Shaping a minibinder for an NHLP leader peptide family protein

A tryptophan sits on a helix of our target, an NHLP leader peptide family natural product from Nitrospinaceae, in a largely helical site that mixes greasy side chains with charged ones. Every structure and binding outcome we discuss is computed, not measured.

The target, possibly one domain of a larger protein: MKNKRKEELNGKWKQVATKAVTDDDFRKKLAKNPLTVMKEFELELPEGIEARLEAGYEIKLFTQPEASEELQEEVKWWKIRVDMIREFGQDDKVEAGTIAAPETEEGV

The starting binder, 78 residues long: SRRPRRRRVREFLRLKRRIERRLRQNKGMSLSEGREIVREVFAEIRDLKASSEFAEEVDDEEIADMLEEMFEYLDESD

Predicted structure:
């Protein structure tokens, strides 16, 4: 059922997100190839959700207008997580280099 | 002064409470706000994980539970 499906997805995503936070190599790999890497955790797009790669490695997810309400709700679950993966790859709080962020100043 | 490694646990707990507070206060949170929270969580945990003491003092399961709550709130936001 929908709740059972969501629980399964959440469980697999929890593993992906936790590893992304704790393993820098995995996090960067995930940001470059989100759908491929998530597949290693049995997180695969269901039939009826299509992916399109756009400039800057952004992935857009779509359903057909006639897709079931359950599938349309599931695509929202996927969109949030795929969209957030780019934030996983932010290594610098500010541009790399010599820009000193005022917040480190005591400060800084 | 006794245990510098206890500092990592305090920092993690401060982060967790701050994030929980922001999540509860932001029903209907925008995607832009969600991105900021995710970015902050990842950056700060990564900084904490740079110390091997963090891994000894904070379980990955505690990190996973915090992340799970964060994404559940994001799912409930528009």
């Amino acid at each position: 059922m929908k709740n059972k499906r969501k629980e399964e997805l959440n469980g697999k995503w929890k593993q992906v997100a936790t590893k992304a936070v704790t393993d820098d190599d995995f996090r960067k790999k995930l940001a470059k190839n989100p759908l491929t890497v998530m597949k290693e955790f049995e997180l695969e797009l269901p039939e009826g959700i299509e992916a399109r790669l756009e400039a800057g490695y952004e992935i857009k997810l779509f359903t057909q207008p006639e897709a079931s309400e359950e599938l349309q709700e599931e695509v929202k679950w996927w969109k949030i997580r795929v969209d957030m993966i780019r934030e996983f790859g932010q290594d610098d709080k500010v541009e790399a280099g010599t820009i000193a962020a005022p917040e480190t100043e005591e400060g800084v | 002064s006794r245990r510098p490694r206890r500092r990592r646990v305090r920092e993690f707990l401060r982060l967790k409470r701050r994030i929980e507070r922001r999540l509860r206060q932001n029903k209907g949170m925008s995607l832009s706000e969600g991105r900021e929270i995710v970015r902050e969580v990842f950056a700060e945990i990564r900084d904490l994980k740079a110390s091997s003491e963090f891994a000894e003092e904070v379980d990955d399961e505690e990190i996973a539970d915090m992340l799970e709550e964060m994404f559940e709130y994001l799912d409930e936001s528009d």

That tryptophan is the target's Trp13. The binder meets the site with its second and fourth helices. Each step edits the binder and is compared with the parent, the best design so far.

We begin with p.Phe42Leu + p.Asp65Thr. Phe42, on helix 2, rests against target Ala20, Val21 and Phe88, while Asp65, on helix 4, forms a salt bridge with target Lys14. Does this variant bind less well than the parent?

Prediction: no, about as well, and the parent stays. The pose shifts, Leu42 meets target Val21, Arg27 and Phe88, and Thr65 finds no steady partner. Leucine may preserve enough greasy contact, and the bridge seems dispensable in this pairing.

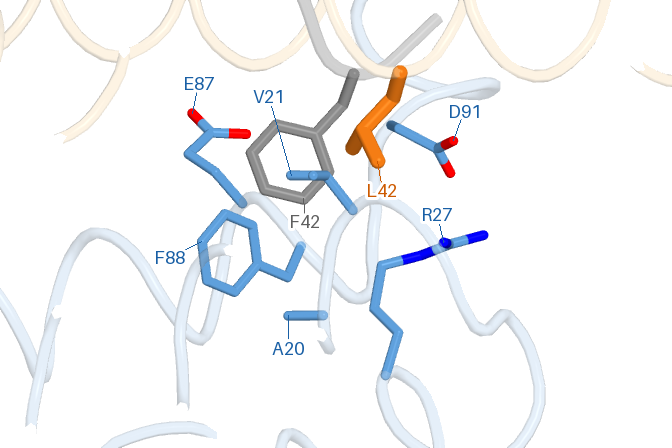
The p.Phe42Leu edit near target Val21, Arg27 and Phe88, with the old binder laid onto the new pose, the old side chain gray, the new one orange and target residues blue. Dashes in these pictures mark polar contacts in a single prediction; some don't hold up in repeat predictions, and the text doesn't count them.

Take p.Arg39Leu + p.Ala64Gly. Arg39, on helix 2, pairs with target Glu87, and Ala64, on helix 4, nestles against target Lys14 and Thr18. Do these edits hurt or help binding?

Prediction: neither, so both are set aside. Leu39 lies against target Met84, Glu87 and Phe88, Gly64 only grazes its neighbors, and binder Asp60 reaches target Thr18. Gains and losses may cancel, but we cannot separate them here.

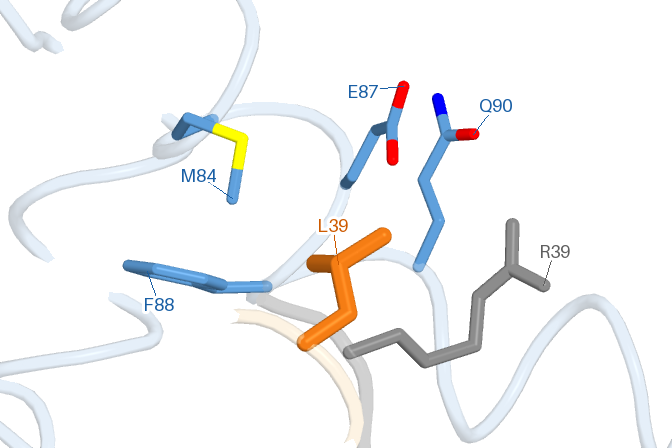
The p.Arg39Leu edit beside target Met84, Glu87 and Phe88.

Consider p.Arg46Glu on helix 2. The arginine bridges to target Asp24 and Asp91, while lying against the like-charged Arg27. In what direction, if any, would this move binding?

Prediction: downward, and the parent stays. Both bridges disappear, Glu46 sits near target Asp24, and binder Glu68 loses its packing against target Lys14. Putting an acid beside an acid probably replaces attraction with repulsion.

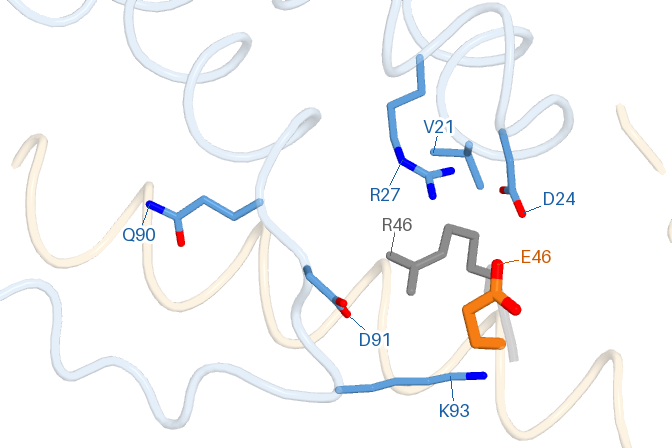
The p.Arg46Glu edit among target Asp24, Arg27 and Asp91.

Now try p.Glu40Arg + p.Ala55Arg, on helices 2 and 3. Neither original residue has a steady target contact. Does this variant bind less well than the parent?

Prediction: no, it binds better and becomes the parent. Arg40 just brushes target Ala96, Arg55 has no steady partner, and binder Lys49 gains a salt bridge to target Asp24. Added positive charge may suit the target's acidic patches, but the edited residues' own contacts explain little, and neither can take sole credit.

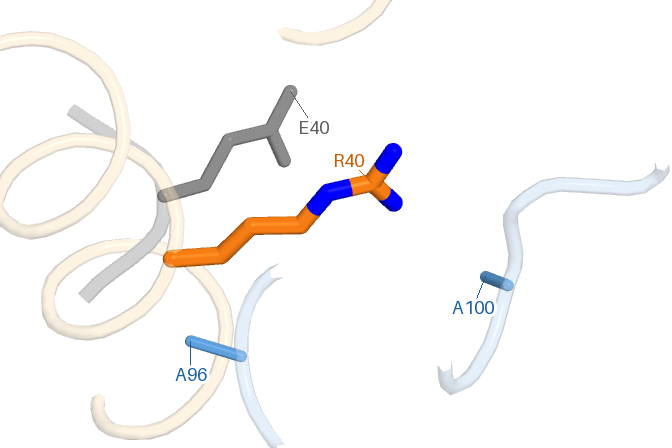
The p.Glu40Arg edit near target Ala96 and Ala100.

Next comes p.Phe71Met on helix 4. The phenyl ring lies among target Trp13, Ile80, Arg81, Met84 and Phe88. Does methionine hurt or help?

Prediction: it hurts badly and is dropped. The complex has no reliable modelled arrangement, so we cannot describe new contacts. A flexible chain may be a poor substitute for a flat, rigid ring in this pocket.

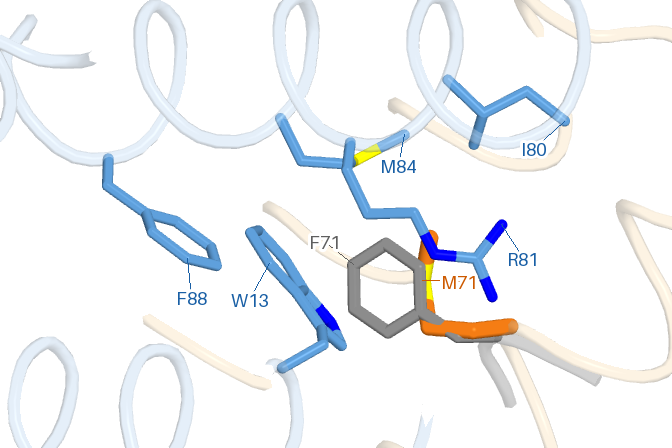
The p.Phe71Met edit with target Trp13, Ile80, Arg81, Met84 and Phe88.

On helix 2, p.Ile45Trp enlarges a residue that touches target Val21. Which way, if at all, does binding move?

Prediction: sharply downward, so isoleucine stays. Trp45 reaches target Thr18 as well as Val21, but the pose shifts. Binder Asp75 gains a bridge to target Lys6, while binder Lys49, Ala64 and Leu67 lose their respective contacts with target Asp24, Thr18 and Ala17. The bulky ring probably pushes a close-fitting surface out of register.

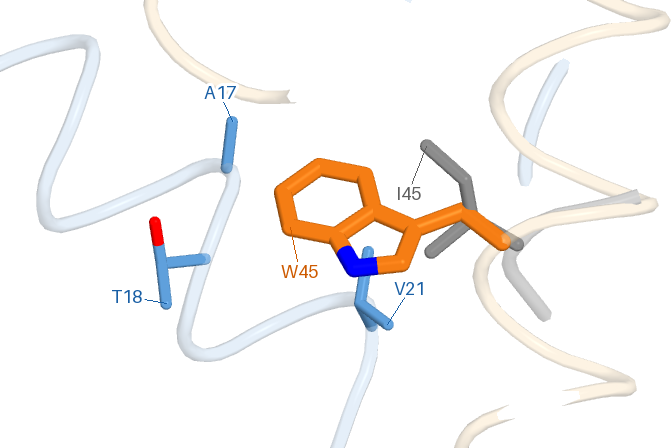
The p.Ile45Trp edit near target Ala17, Thr18 and Val21, with the old binder laid onto the new pose.

Consider p.Arg7Tyr + p.Arg46Val. Arg7, on helix 1, has no steady target contact. In this parent, Arg46 leans on target Arg27 without its earlier bridges. Is binding poorer than the parent's?

Prediction: no, much the same, and the parent stays. Tyr7 remains unengaged, Val46 touches target Val21 and Arg27, and binder Lys49 now lies near that arginine's like charge. Unlike glutamate, valine brings no negative charge toward target Asp24, which may be why it is tolerated in this pair.

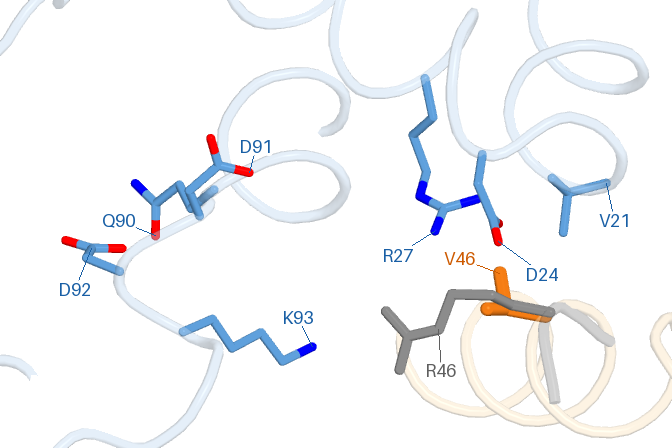
The p.Arg46Val edit near target Val21, Asp24 and Arg27.

Try p.Leu74Val on helix 4, where leucine contacts target Ile80. Does the smaller side chain hurt or help?

Prediction: it hurts, and leucine is kept. Val74 still touches target Ile80, so the contacts alone do not explain the loss. Valine's shorter reach and weaker preference for helices are plausible causes.

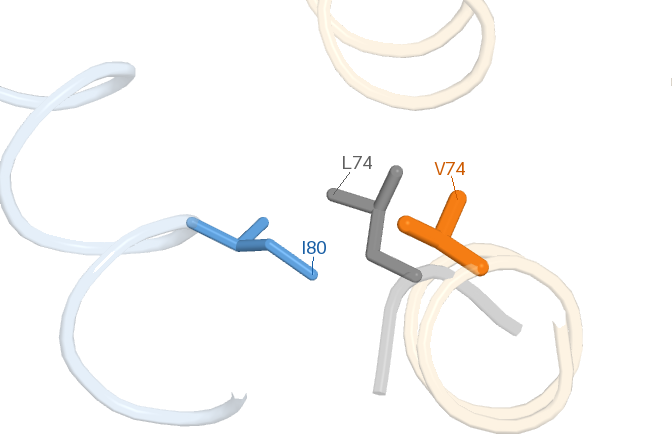
The p.Leu74Val edit beside target Ile80, with the old binder laid onto the new pose.

Turn to p.Arg35Ile on helix 2. Arg35 bridges to target Asp83 and Glu87 and rests on Met84. In what direction, if any, does binding go?

Prediction: downward, leaving the parent in place. Ile35 keeps the Met84 contact but cannot pair with acids. Binder Arg18 gains a hydrogen bond to the backbone of target Ile99, and binder Arg39 settles against target Glu87, apparently too little to repay the lost bridges.

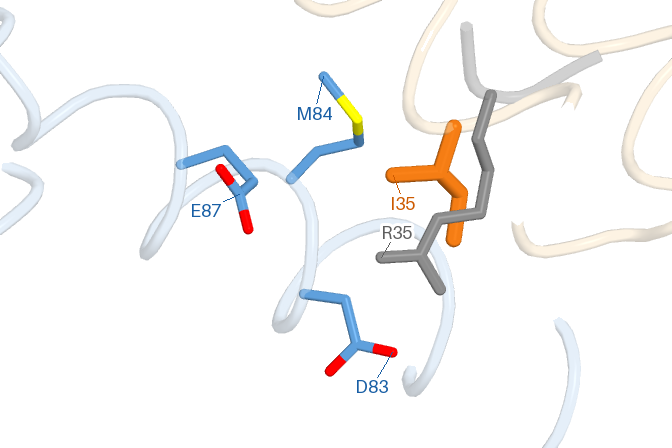
The p.Arg35Ile edit facing target Asp83, Met84 and Glu87.

One helical turn along, we revisit p.Arg39Leu, now alone. In this parent, Arg39 only skims target Met84, Glu87 and Asp92. Does the variant bind less well?

Prediction: no, it binds better and becomes the parent. Leu39 sits against target Met84, Glu87 and Phe88, although binder Phe42 lets go of target Ala20. A loosely engaged charge gives way to what is probably useful hydrophobic packing. Earlier, the accompanying glycine may have masked this benefit, or Arg39 may have been worth more while it held a salt bridge.

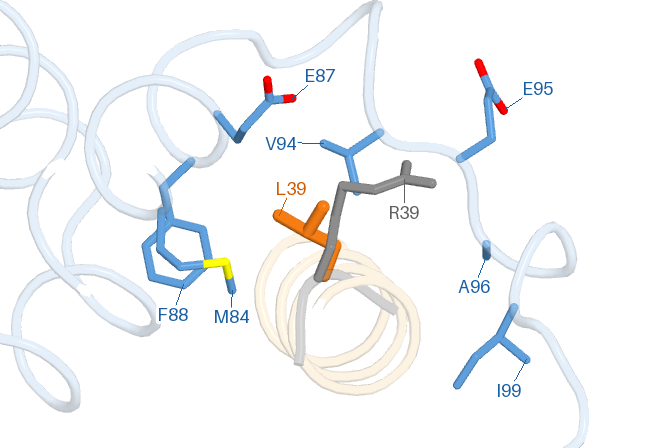
The p.Arg39Leu edit with target Met84, Glu87 and Phe88.

Another turn along helix 2 lies p.Ala43Arg. The alanine makes only glancing contact with target Val94 and Ala96. Does arginine hurt or help?

Prediction: it helps, and we carry it forward. The pose shifts, Arg43 lies along target Phe88 and bridges to Asp91, and binder Phe42 gains contact with target Met84. Arginine seems well matched here, with a hydrocarbon stem for the ring and a charged tip for the acid.

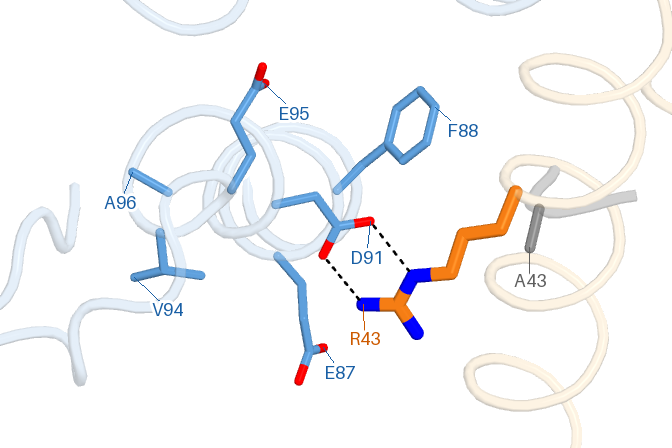
The p.Ala43Arg edit near target Phe88, Asp91, Val94 and Ala96.

Now take p.Ala50Lys + p.Glu61Asp, in a loop and on helix 4, respectively. Neither old residue touches the target steadily. Where, if anywhere, does binding move?

Prediction: far downward, and both are discarded. Lys50 grazes target Asp24, Asp61 remains without a steady partner, and binder Arg43 packs more closely with target Asp91. Binder Lys49 loses its Asp24 bridge, along with its closeness to target Arg27. The lost bridge may contribute, but it hardly explains so large a drop, and we cannot blame either edit alone.

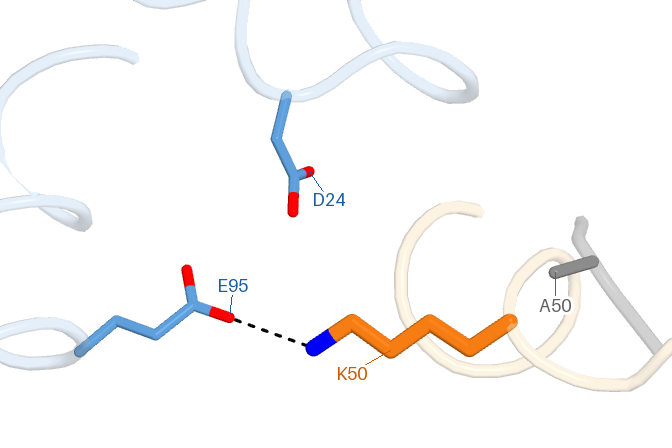
The p.Ala50Lys edit near target Asp24 and Glu95, with the old binder laid onto the new pose.

Consider p.Phe71Tyr, which adds a hydroxyl to the ring lying among target Trp13, Ile80, Arg81 and Met84. Does this variant bind less well than the parent?

Prediction: yes, far less well, so phenylalanine stays. Tyr71 keeps the same neighbors, while binder Leu31 loses touch with target Ile80. The hydroxyl may crowd the pocket or be buried without a partner. Together with the methionine result, this suggests that both shape and nonpolar character matter.

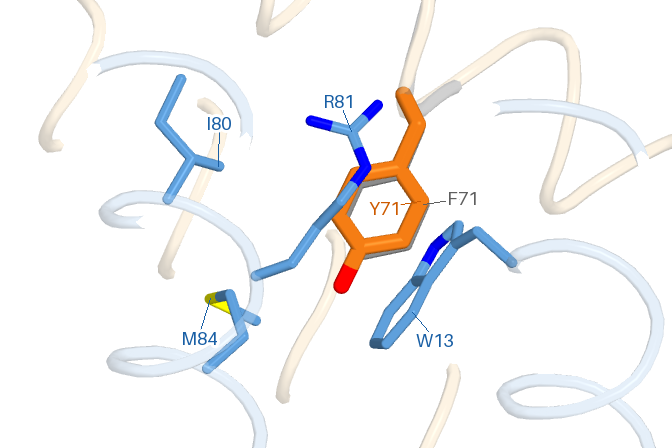
The p.Phe71Tyr edit among target Trp13, Ile80, Arg81 and Met84.

Back on helix 2, p.Phe42Met replaces a ring touching target Val21, Met84 and Phe88. Does it hurt or help?

Prediction: it hurts, and the parent stays. Met42 keeps those partners, and binder Arg35 gains a hydrogen bond to the backbone of target Asp83, so the contacts offer no clear cause. Methionine's flexibility may cost something. Since leucine was tolerated in an earlier pair, we cannot say a ring is essential.

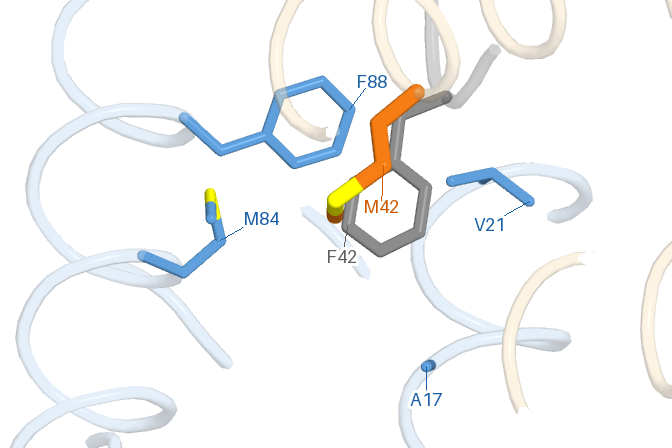
The p.Phe42Met edit with target Val21, Met84 and Phe88.

Try p.Glu68Met + p.Phe71Tyr on helix 4. Glu68 lies against target Lys14 and bridges to it, while Phe71 occupies the pocket by target Trp13. Which way, if any, does binding go?

Prediction: steeply downward, and neither edit is kept. Met68 touches target Trp13 and Lys14 without a bridge, and Tyr71 retains the ring's neighbors. Binder Arg35 gains a bridge to target Asp83, but binder Arg46 loses one to target Asp91. Tyrosine alone is enough for a large predicted loss, so we learn only that methionine does not rescue it.

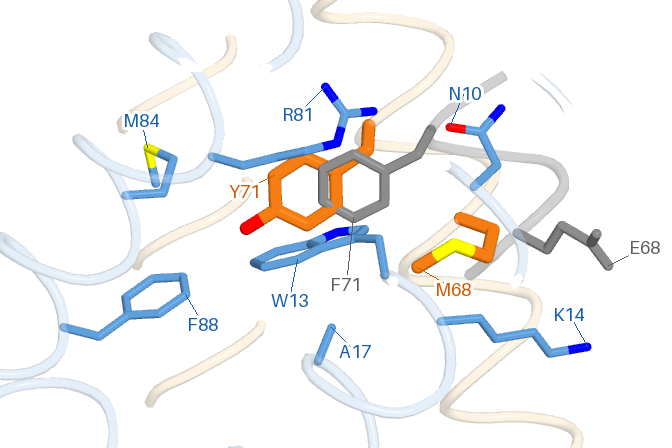
The p.Glu68Met + p.Phe71Tyr edits near target Trp13, Lys14, Arg81 and Met84.

At the binder's C-terminus, p.Asp78Asn neutralizes a loop side chain with no steady target contact. Is binding poorer than the parent's?

Prediction: no, about equal, and the parent stays. Asn78 touches target Lys76 and Ile80, while binder Asp75 loses contact with target Lys6. These small exchanges at the rim probably count for little.

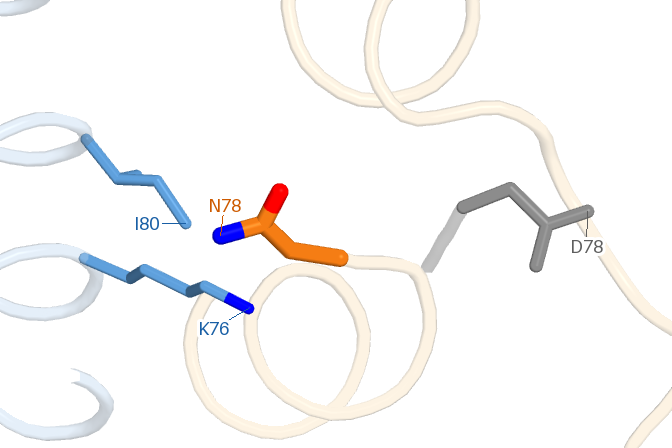
The p.Asp78Asn edit beside target Lys76 and Ile80.

The best design overall carries p.Arg39Leu + p.Glu40Arg + p.Ala43Arg + p.Ala55Arg. It is predicted to bind far better than the start, with a confidently modelled interface.

Its sequence: SRRPRRRRVREFLRLKRRIERRLRQNKGMSLSEGREIVLRVFREIRDLKASSEFREEVDDEEIADMLEEMFEYLDESD

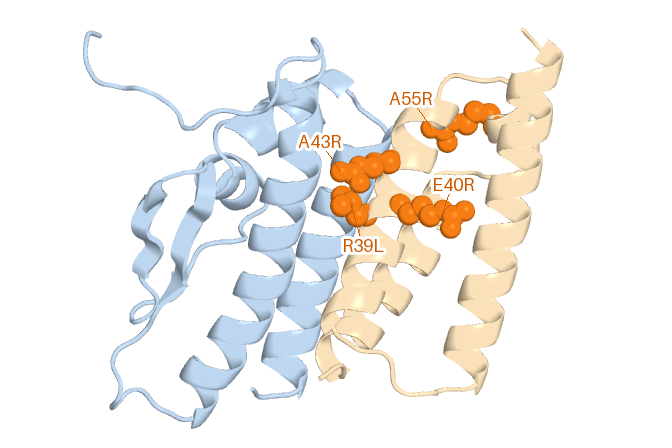
The whole final complex, with the target pale blue, the binder pale orange and side chains that differ from the start as orange spheres.

What, then, does this target want? The predictions favor a closely fitted hydrophobic center. On the binder, that means Phe71 in the pocket by target Trp13, Leu39 and Phe42 against target Met84 and Phe88, Ile45 on target Val21, and Leu74 on target Ile80.

Around that center, they favor long, positive binder side chains facing target acids: Arg35 by Asp83 and Glu87, Arg43 by Asp91, and probably Lys49 by Asp24. The arginines at 40 and 55 are supported only as a pair. Binder Asp65, Glu68 and Asp75 complement target Lys14 and Arg81, though their individual worth is untested.

The predictions argue against methionine or tyrosine at binder position 71, methionine at 42, tryptophan at 45, valine at 74, isoleucine at 35, an acid at 46, and Lys50 combined with Asp61.